An isoleucine in a loop of the target, a DUF5675 domain-containing protein, stood out at the binding site: three side chains from the second helix of a 66-residue minibinder converged on it, while the third helix lay across the neighboring strands. The structures and effects on binding described here were a computer model's plausible guesses, and none was measured.

Target sequence: MNLVILNRYETSKFGTFSRLYTLSPNIFECFALELPWKGNQQNISCIPKDEYEVMFSYSPHFGRVYRVLNVPNRSNILIHSGNYGGDKSQGLISDTYGCILLGRKIGYLHNQKAILLSKFAISDFVKSLNEESFKLIINEVY

Starting binder, the initial lead: MSEEILKRIEEILAYLRKNLDEKDNPQQFERLERLRKKAKEGKMSKSDMELFGLFMQFEEFLKRQQ

Structure prediction before any mutation:
């Protein structure tokens, strides 16, 4: 079984920022961005910290992606490309309804904290896993 | 503290040698050997300590698969 660890280190109205690590089959590292925690509310919240099975999949919109399985009361939670994970109730931009975004860098776009070089990070991440399934462990290290 | 960290790295290496094929998993062994060297020399950085913590989680994960 392959292993990926996501360590959430900062959360705010701009989203939940993490370091992501592939430990098997290959070693890889990047940043991740999710929505703020809002009690696992559909379309509004990042998903609960837990362990999940994750499978390679295809999205008509995003192409090659990973799908996080068996998230309580959520469906279609993906790992895909995007730049923003901001709290929409505070007027901030978001590219996600609960999915995990990856990027090579943290920075700013249009005066909002964002994740950058996202398509490159997704490509590298998918390659590091050989398109194979994995266990995802989400930790909080605040 | 450095001696305890080195002992743990060596235990993880021994466990991985028994439970993973090094030919199929070269990156994990390469990174652990570098951590072992840095721990021996007392040169573990903050990022090295983070990676050490990740390998402890990896060992625990593999043990649960057994």
């Amino acid at each position: 079984m392959n292993l990926v660890i996501l360590n959430r280190y900062e959360t705010s109205k701009f989203g939940t920022f993490s370091r992501l690590y592939t430990l098997s089959p290959n070693i890889f590292e990047c940043f991740a961005l999710e929505l703020p925690w809002k009690g696992n509310q559909q379309n509004i919240s990042c998903i609960p910290k837990d362990e999940y099975e994750v499978m390679f999949s295809y999205s008509p919109h995003f192409g090659r992606v990973y799908r996080v399985l068996n998230v309580p009361n959520r469906s279609n939670i993906l790992i895909h490309s995007g730049n923003y994970g901001g709290d929409k109730s505070q007027g901030l931009i978001s590219d996600t309804y609960g999915c995990i975004l990856l990027g090579r860098k943290i920075g700013y776009l249009h005066n909002q904290k964002a994740i950058l070089l996202s398509k490159f990070a997704i490509s590298d991440f998918v390659k590091s896993l050989n398109e194979e399934s994995f266990k995802l462990i989400i930790n909080e290290v605040y | 503290m450095s001696e305890e960290i080195l002992k743990r790295i060596e235990e993880i290496l021994a466990y991985l040698r028994k439970n993973l094929d090094e030919k199929d998993n070269p990156q994990q062994f390469e990174r652990l050997e570098r951590l072992r060297k840095k721990a021996k020399e007392g040169k573990m950085s903050k990022s090295d300590m983070e990676l050490f913590g990740l390998f402890m989680q990896f060992e625990e994960f593999l043990k649960r698969q057994q």

The first mutant was L54→K, in helix 3, where the leucine rested against target I5, Y21 and L23. Its predicted binding fell far short of the current lead's. The binder could no longer be placed reliably, perhaps because a long, positively charged side chain was hard to accommodate among these largely nonpolar neighbors.

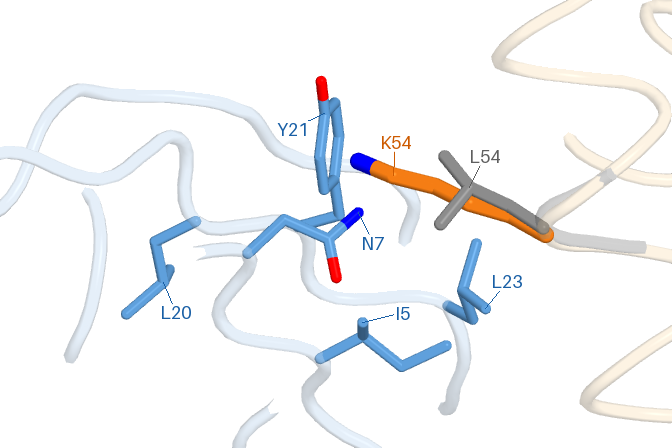
L54→K laid onto the earlier design's pose, with the old side chain in gray, the new one in orange, and target I5, N7, L20, Y21 and L23 in blue. Only one of the repeated predictions is pictured each time, with dashes for its possible hydrogen bonds; some don't hold up in repeat predictions, and the text doesn't count them.

Q27→S/F61→M altered both contacting helices. Binder Q27 lay against target N26 and I27 and hydrogen-bonded to the I27 backbone, while binder F61 covered target M1, L3 and K135. What the pair did, basically, was cut predicted binding sharply. No dependable pose emerged. Either the shorter reach of serine or the loss of the aromatic ring could have been responsible.

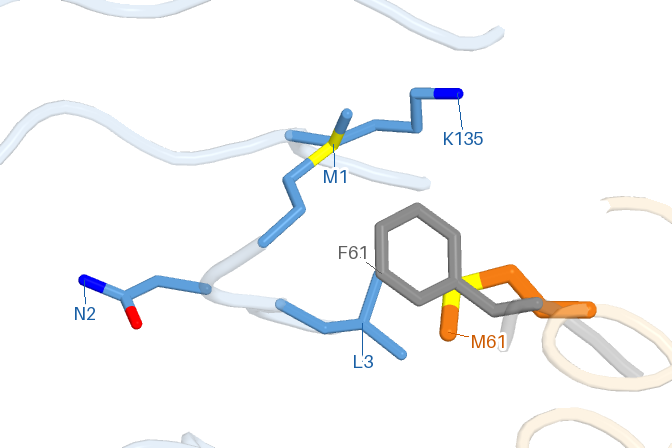
F61→M beside target M1, N2, L3 and K135.

F58→V replaced a helix 3 ring seated on target L3, L23 and S24. It was evaluated for its effect on binding, and the computed verdict was strongly unfavorable. The binder's position became uncertain. Valine is short and branches close to the backbone, so it probably left this patch unfilled, and it may also have suited the helix less well.

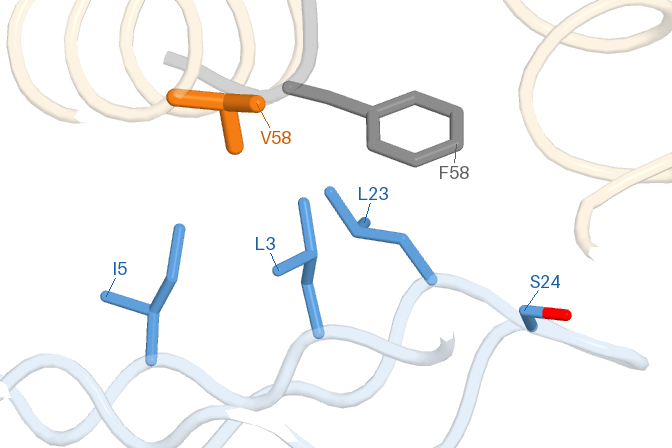
F58→V with target L3, I5, L23 and S24.

F55→Y added a hydroxyl to a helix 3 ring that only grazed target I27. The mutant's predicted affinity decreased steeply. Tyrosine grazed I27 in the same way, but binder Q28 lost its hydrogen bond to the backbone of target P25. The hydroxyl may have disturbed how helix 2 met the loop, although the contacts hardly explained so large a drop.

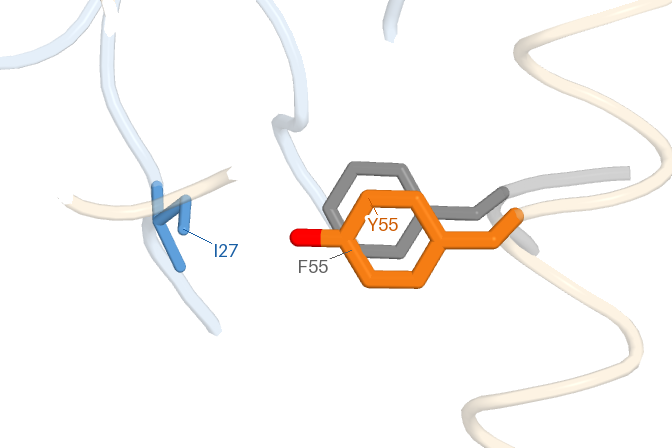
F55→Y next to target I27.

The next change was at binder F61, the ring lying on target M1, L3 and K135. F61→Y: a much worse binder, by prediction. Tyrosine kept L3 and K135 but lost M1. A hydroxyl is costly to bury without a partner, and it may have nudged the ring away from the methionine.

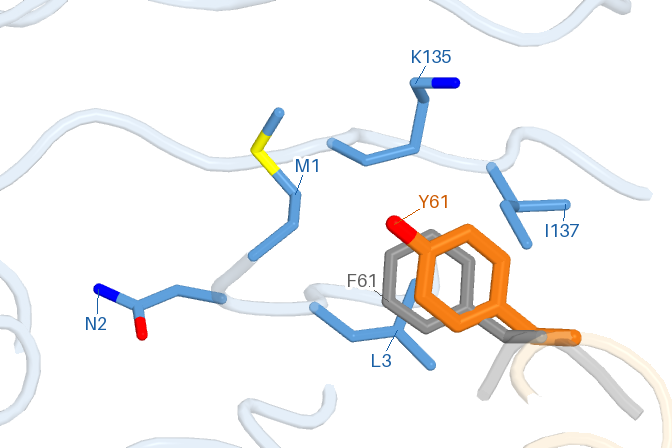
F61→Y among target M1, N2, L3, K135 and I137.

F58→M put a flexible nonpolar chain where the ring had met target L3, L23 and S24. In modelled binding, this mutant underperformed the current lead. Methionine still reached L3 and L23, though not S24. The penalty was milder than with valine, suggesting that length recovered part of what the broad ring supplied.

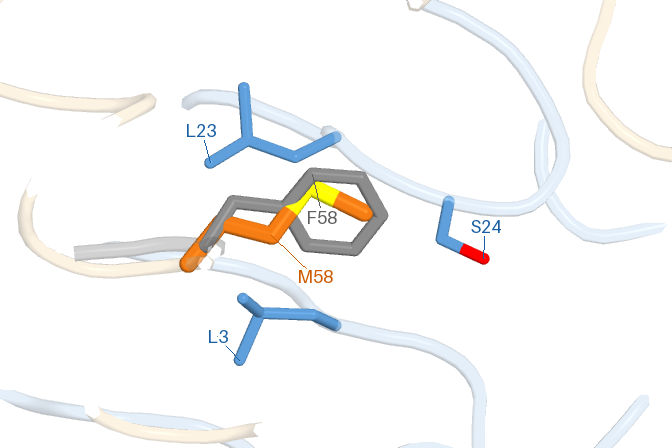
F58→M against target L3, L23 and S24.

Q27→T shortened the helix 2 glutamine that touched target N26 and I27 and bonded to the latter's backbone. In essence, the change greatly reduced expected binding. Threonine kept both the hydrogen bond and the packing at I27 but gave up N26. That bond alone was apparently insufficient, and reach along the loop seemed to matter.

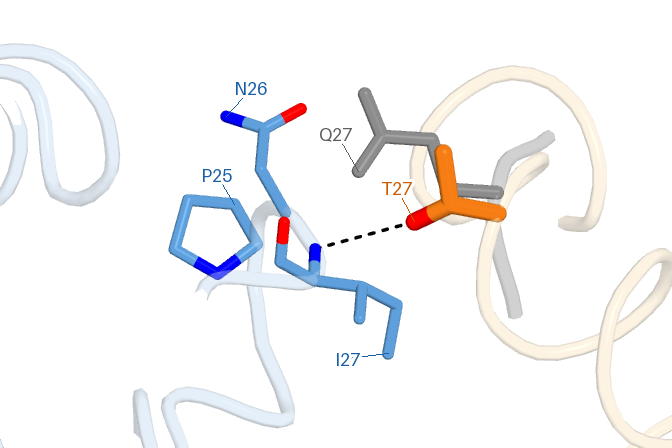
Q27→T at target P25, N26 and I27.

E50→D trimmed one methylene from a helix 3 glutamate in faint contact with target R19 and Y21. When its effect on binding was computed, the call was decidedly unfavorable. Aspartate made no lasting contact with the target. Since the charge was unchanged, the likely cause was that the shorter chain held it too far from target R19.

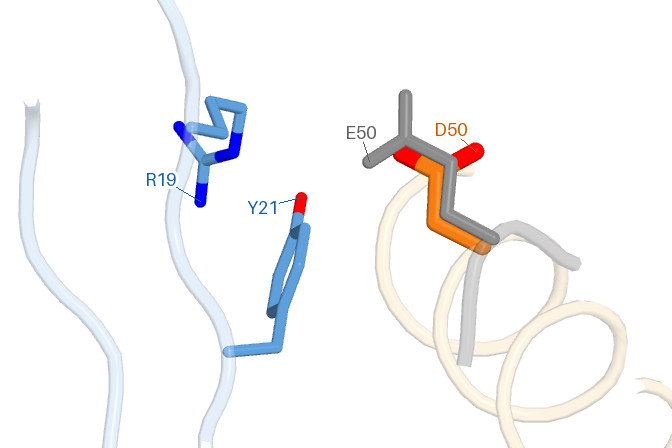
E50→D near target R19 and Y21.

F61→W enlarged the ring that sat on target M1, L3 and K135. Modelled affinity for the target dropped a long way. Tryptophan touched the same residues, so the contacts offered no explanation. Together with the tyrosine result, this suggested a spot closely matched to the size and nonpolar character of phenylalanine.

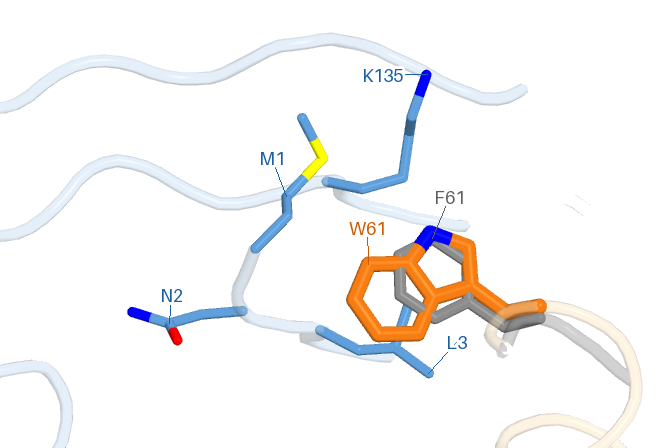
F61→W with target M1, N2, L3 and K135.

Q27→Y introduced an aromatic ring where glutamine had run along target N26 and I27. The mutant's computed binding trailed the current lead's by a wide margin. No trustworthy arrangement of the complex was found. A rigid, bulky ring probably could not follow the loop as the slender glutamine had.

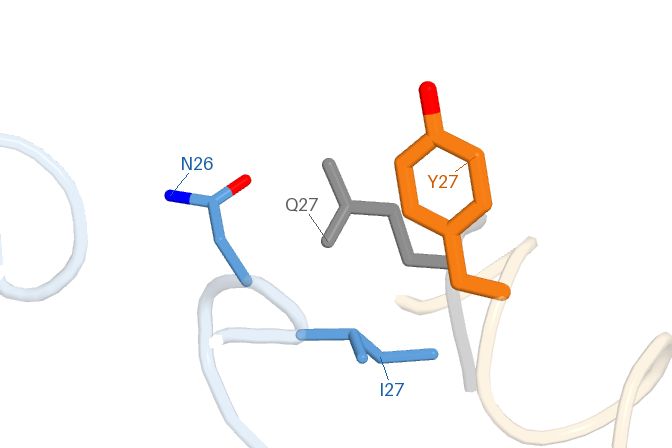
Q27→Y beside target N26 and I27.

F61→W/R64→Y changed two residues toward the end of helix 3: the ring over target M1, L3 and K135, and the arginine salt-bridged to target E51. The prediction for the pair: a far weaker binder. It had no well-defined pose. Tryptophan alone had already been costly while retaining a pose, so removing the charge pair may have loosened this end further.

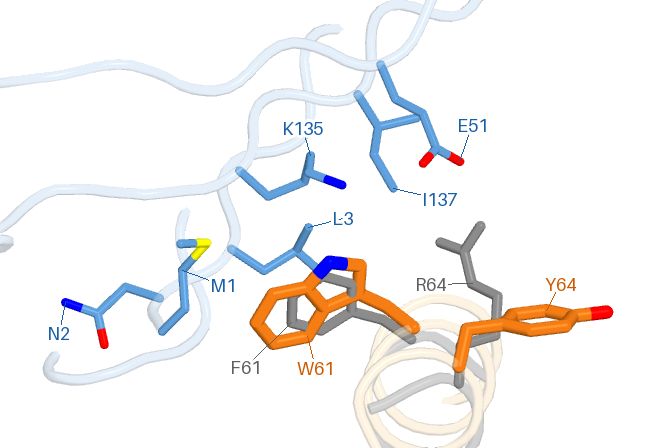
F61→W/R64→Y with target M1, L3, E51, K135 and I137.

N25→Y changed a binder loop residue that just brushed target P25. What it did, basically, was boost predicted binding. Tyrosine lightly touched both target S24 and P25, while binder R31 stopped packing against target I27. The larger side chain may have covered the rim of the site better, though such faint contacts were a thin explanation. This mutant became the current lead.

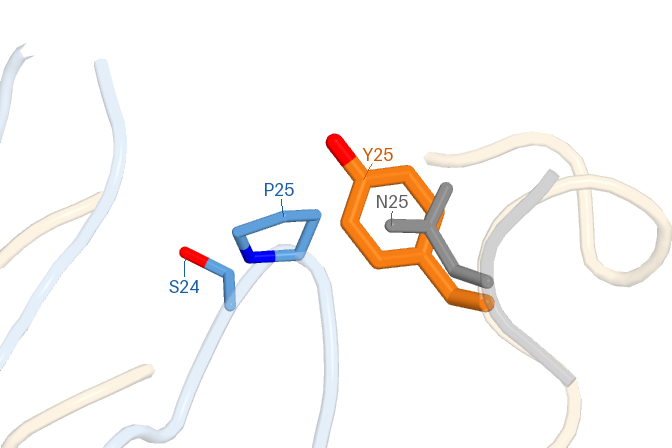
N25→Y near target S24 and P25.

Q27→M, made on that lead, removed the amide from the side chain that contacted target N26 and I27 and bonded to the I27 backbone. Its effect on binding was modelled, and the call was unfavorable. Methionine preserved the packing on both residues but lost the hydrogen bond, complementing the threonine result. Glutamine seemed to suit this position because it offered both reach and a polar tip.

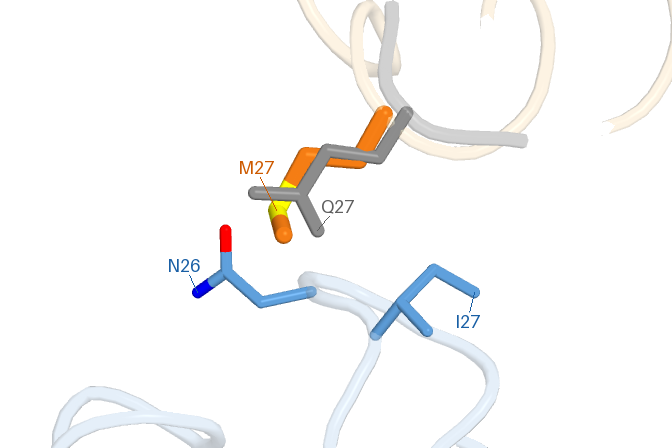
Q27→M alongside target N26 and I27.

S47→L/L51→R changed two helix 3 residues that had no consistent contact with the target. The mutant's predicted affinity increased. Binder L47 skimmed target R19 and Y21, and binder R51 formed a salt bridge with target E29. Elsewhere, binder R31 also paired with E29, and binder E50 gained packing and a hydrogen bond with target N7. Better charge pairing was a plausible cause, but neither change was tested alone. Both were carried into the current lead.

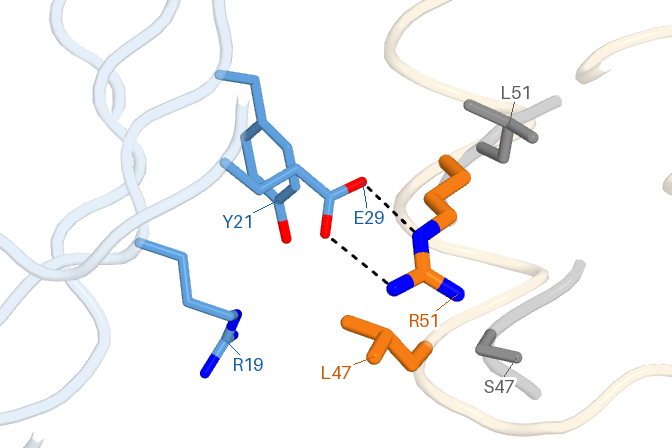
S47→L/L51→R with target R19, Y21 and E29.

In the current lead, binder R31 touched target I27 and paired with E29, while binder L54 lay on target I5, Y21 and L23. R31→L/L54→K: a far poorer binder, as modelled. The complex had no reliable geometry. The lysine had been damaging by itself in the starting design, and leucine could not sustain a salt bridge, but the share of each remained unknown.

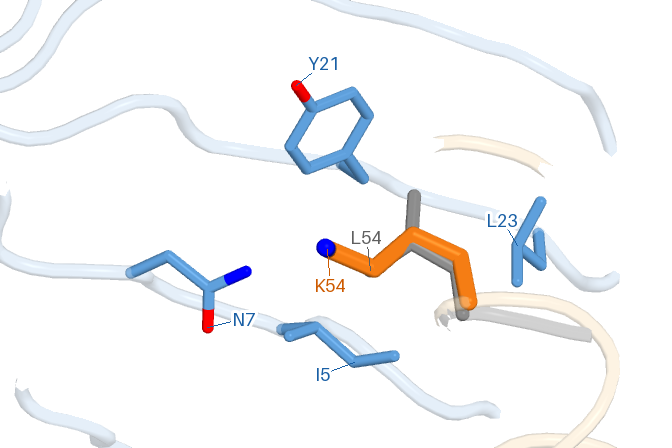
L54→K among target I5, N7, Y21 and L23.

E50→A/Q57→N shortened two polar residues of helix 3. Binder E50 by now packed against and hydrogen-bonded to target N7 and Y21, and formed a salt bridge with R19. Binder Q57 leaned on target I5 and hydrogen-bonded to N139. The mutant's expected binding lagged far behind the current lead's, and its placement on the target was unresolved. Alanine could make none of the glutamate's polar bonds, and asparagine may have been too short to reach N139, so either change could have contributed.

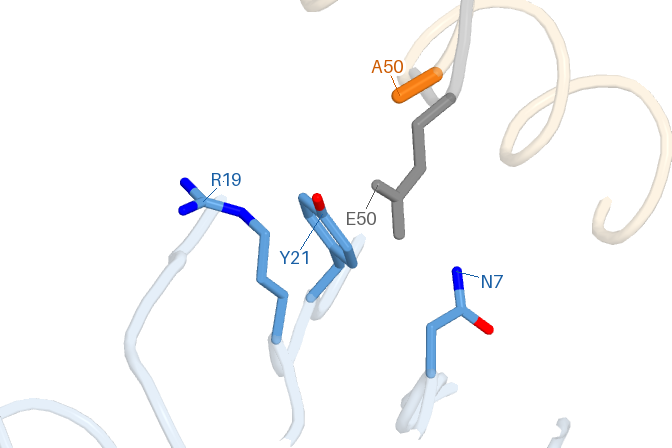
E50→A facing target N7, R19 and Y21.

R51→V/Q57→L put nonpolar side chains in place of the arginine paired with target E29 and the glutamine that met target I5 and N139. The upshot was a heavy loss of predicted binding. Valine made no stable contact, and leucine kept I5 without the bond to N139. Binder R31 also lost its bridge to target E29, and binder E50 lost its packing on target N7 and its bridge to R19. These polar contacts appeared to support one another, though the damage could not be assigned to one change.

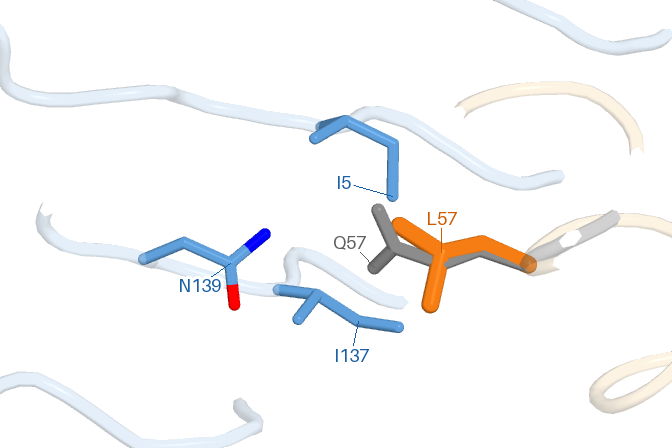
Q57→L with target I5, I137 and N139.

L54→N exchanged the leucine on target I5, Y21 and L23 for a neutral polar residue of similar size. It was evaluated for its effect on binding, and the prediction was favorable. Asparagine retained all of those contacts and added a hydrogen bond to target N7. The position apparently welcomed a compact polar group with a partner in reach, which pointed to charge or length as the trouble with lysine. The change was kept.

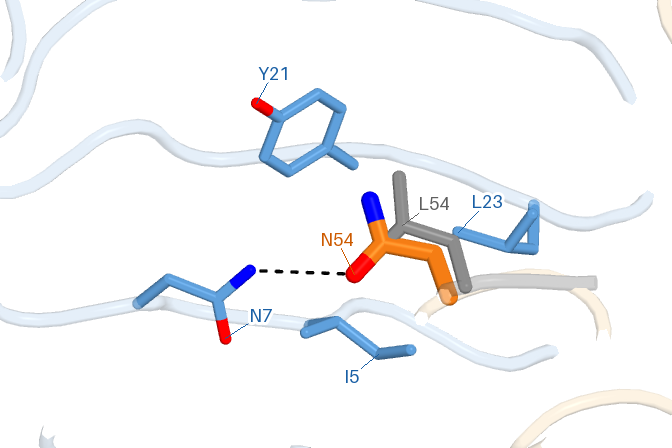
L54→N among target I5, N7, Y21 and L23.

The best design overall was N25→Y/S47→L/L51→R/L54→N. It was predicted to bind far better than the starting binder, and its interface was modelled with confidence.

Final sequence: MSEEILKRIEEILAYLRKNLDEKDYPQQFERLERLRKKAKEGKMSKLDMERFGNFMQFEEFLKRQQ

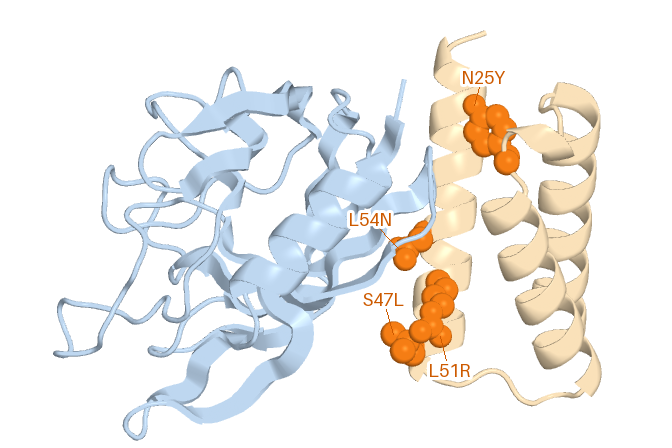
The whole final complex, with the target in pale blue, the binder in pale orange, and side chains that differ from the start as orange spheres.

Taken together, the predictions favored a binder with closely fitted aromatic packing next to a network of polar contacts. Phenylalanine was preferred at binder position 58, over target L3, L23 and S24, and at position 61, over target M1, N2, L3 and K135. Binder F55, which rested on target L23 in the final design, had also fared better than tyrosine. At the target's loop, the favored arrangement had binder Q27 both packing and bonding to the backbone of target I27. Binder Q28 bonded to the backbone of target L23 and P25, although it was never varied.

Along the strands, the predictions favored long side chains with matching partners: binder E50 for target N7, R19 and Y21, binder R31 and R51 for target E29, binder Q57 for target N139, and binder R64 for target E51. Of these, only position 50 was changed on its own. A compact asparagine suited binder position 54, where it could both pack and bond to target N7. At the rim, the best design carried Y25 and L47, both in light contact with the target.

The changes to avoid, according to the predictions, were lysine at binder position 54, smaller side chains at 58, a hydroxyl on the ring at 55 or 61, a larger ring at 61, a shorter acid at 50, and any residue at 27 that sacrificed either glutamine's fit along the loop or its hydrogen bond.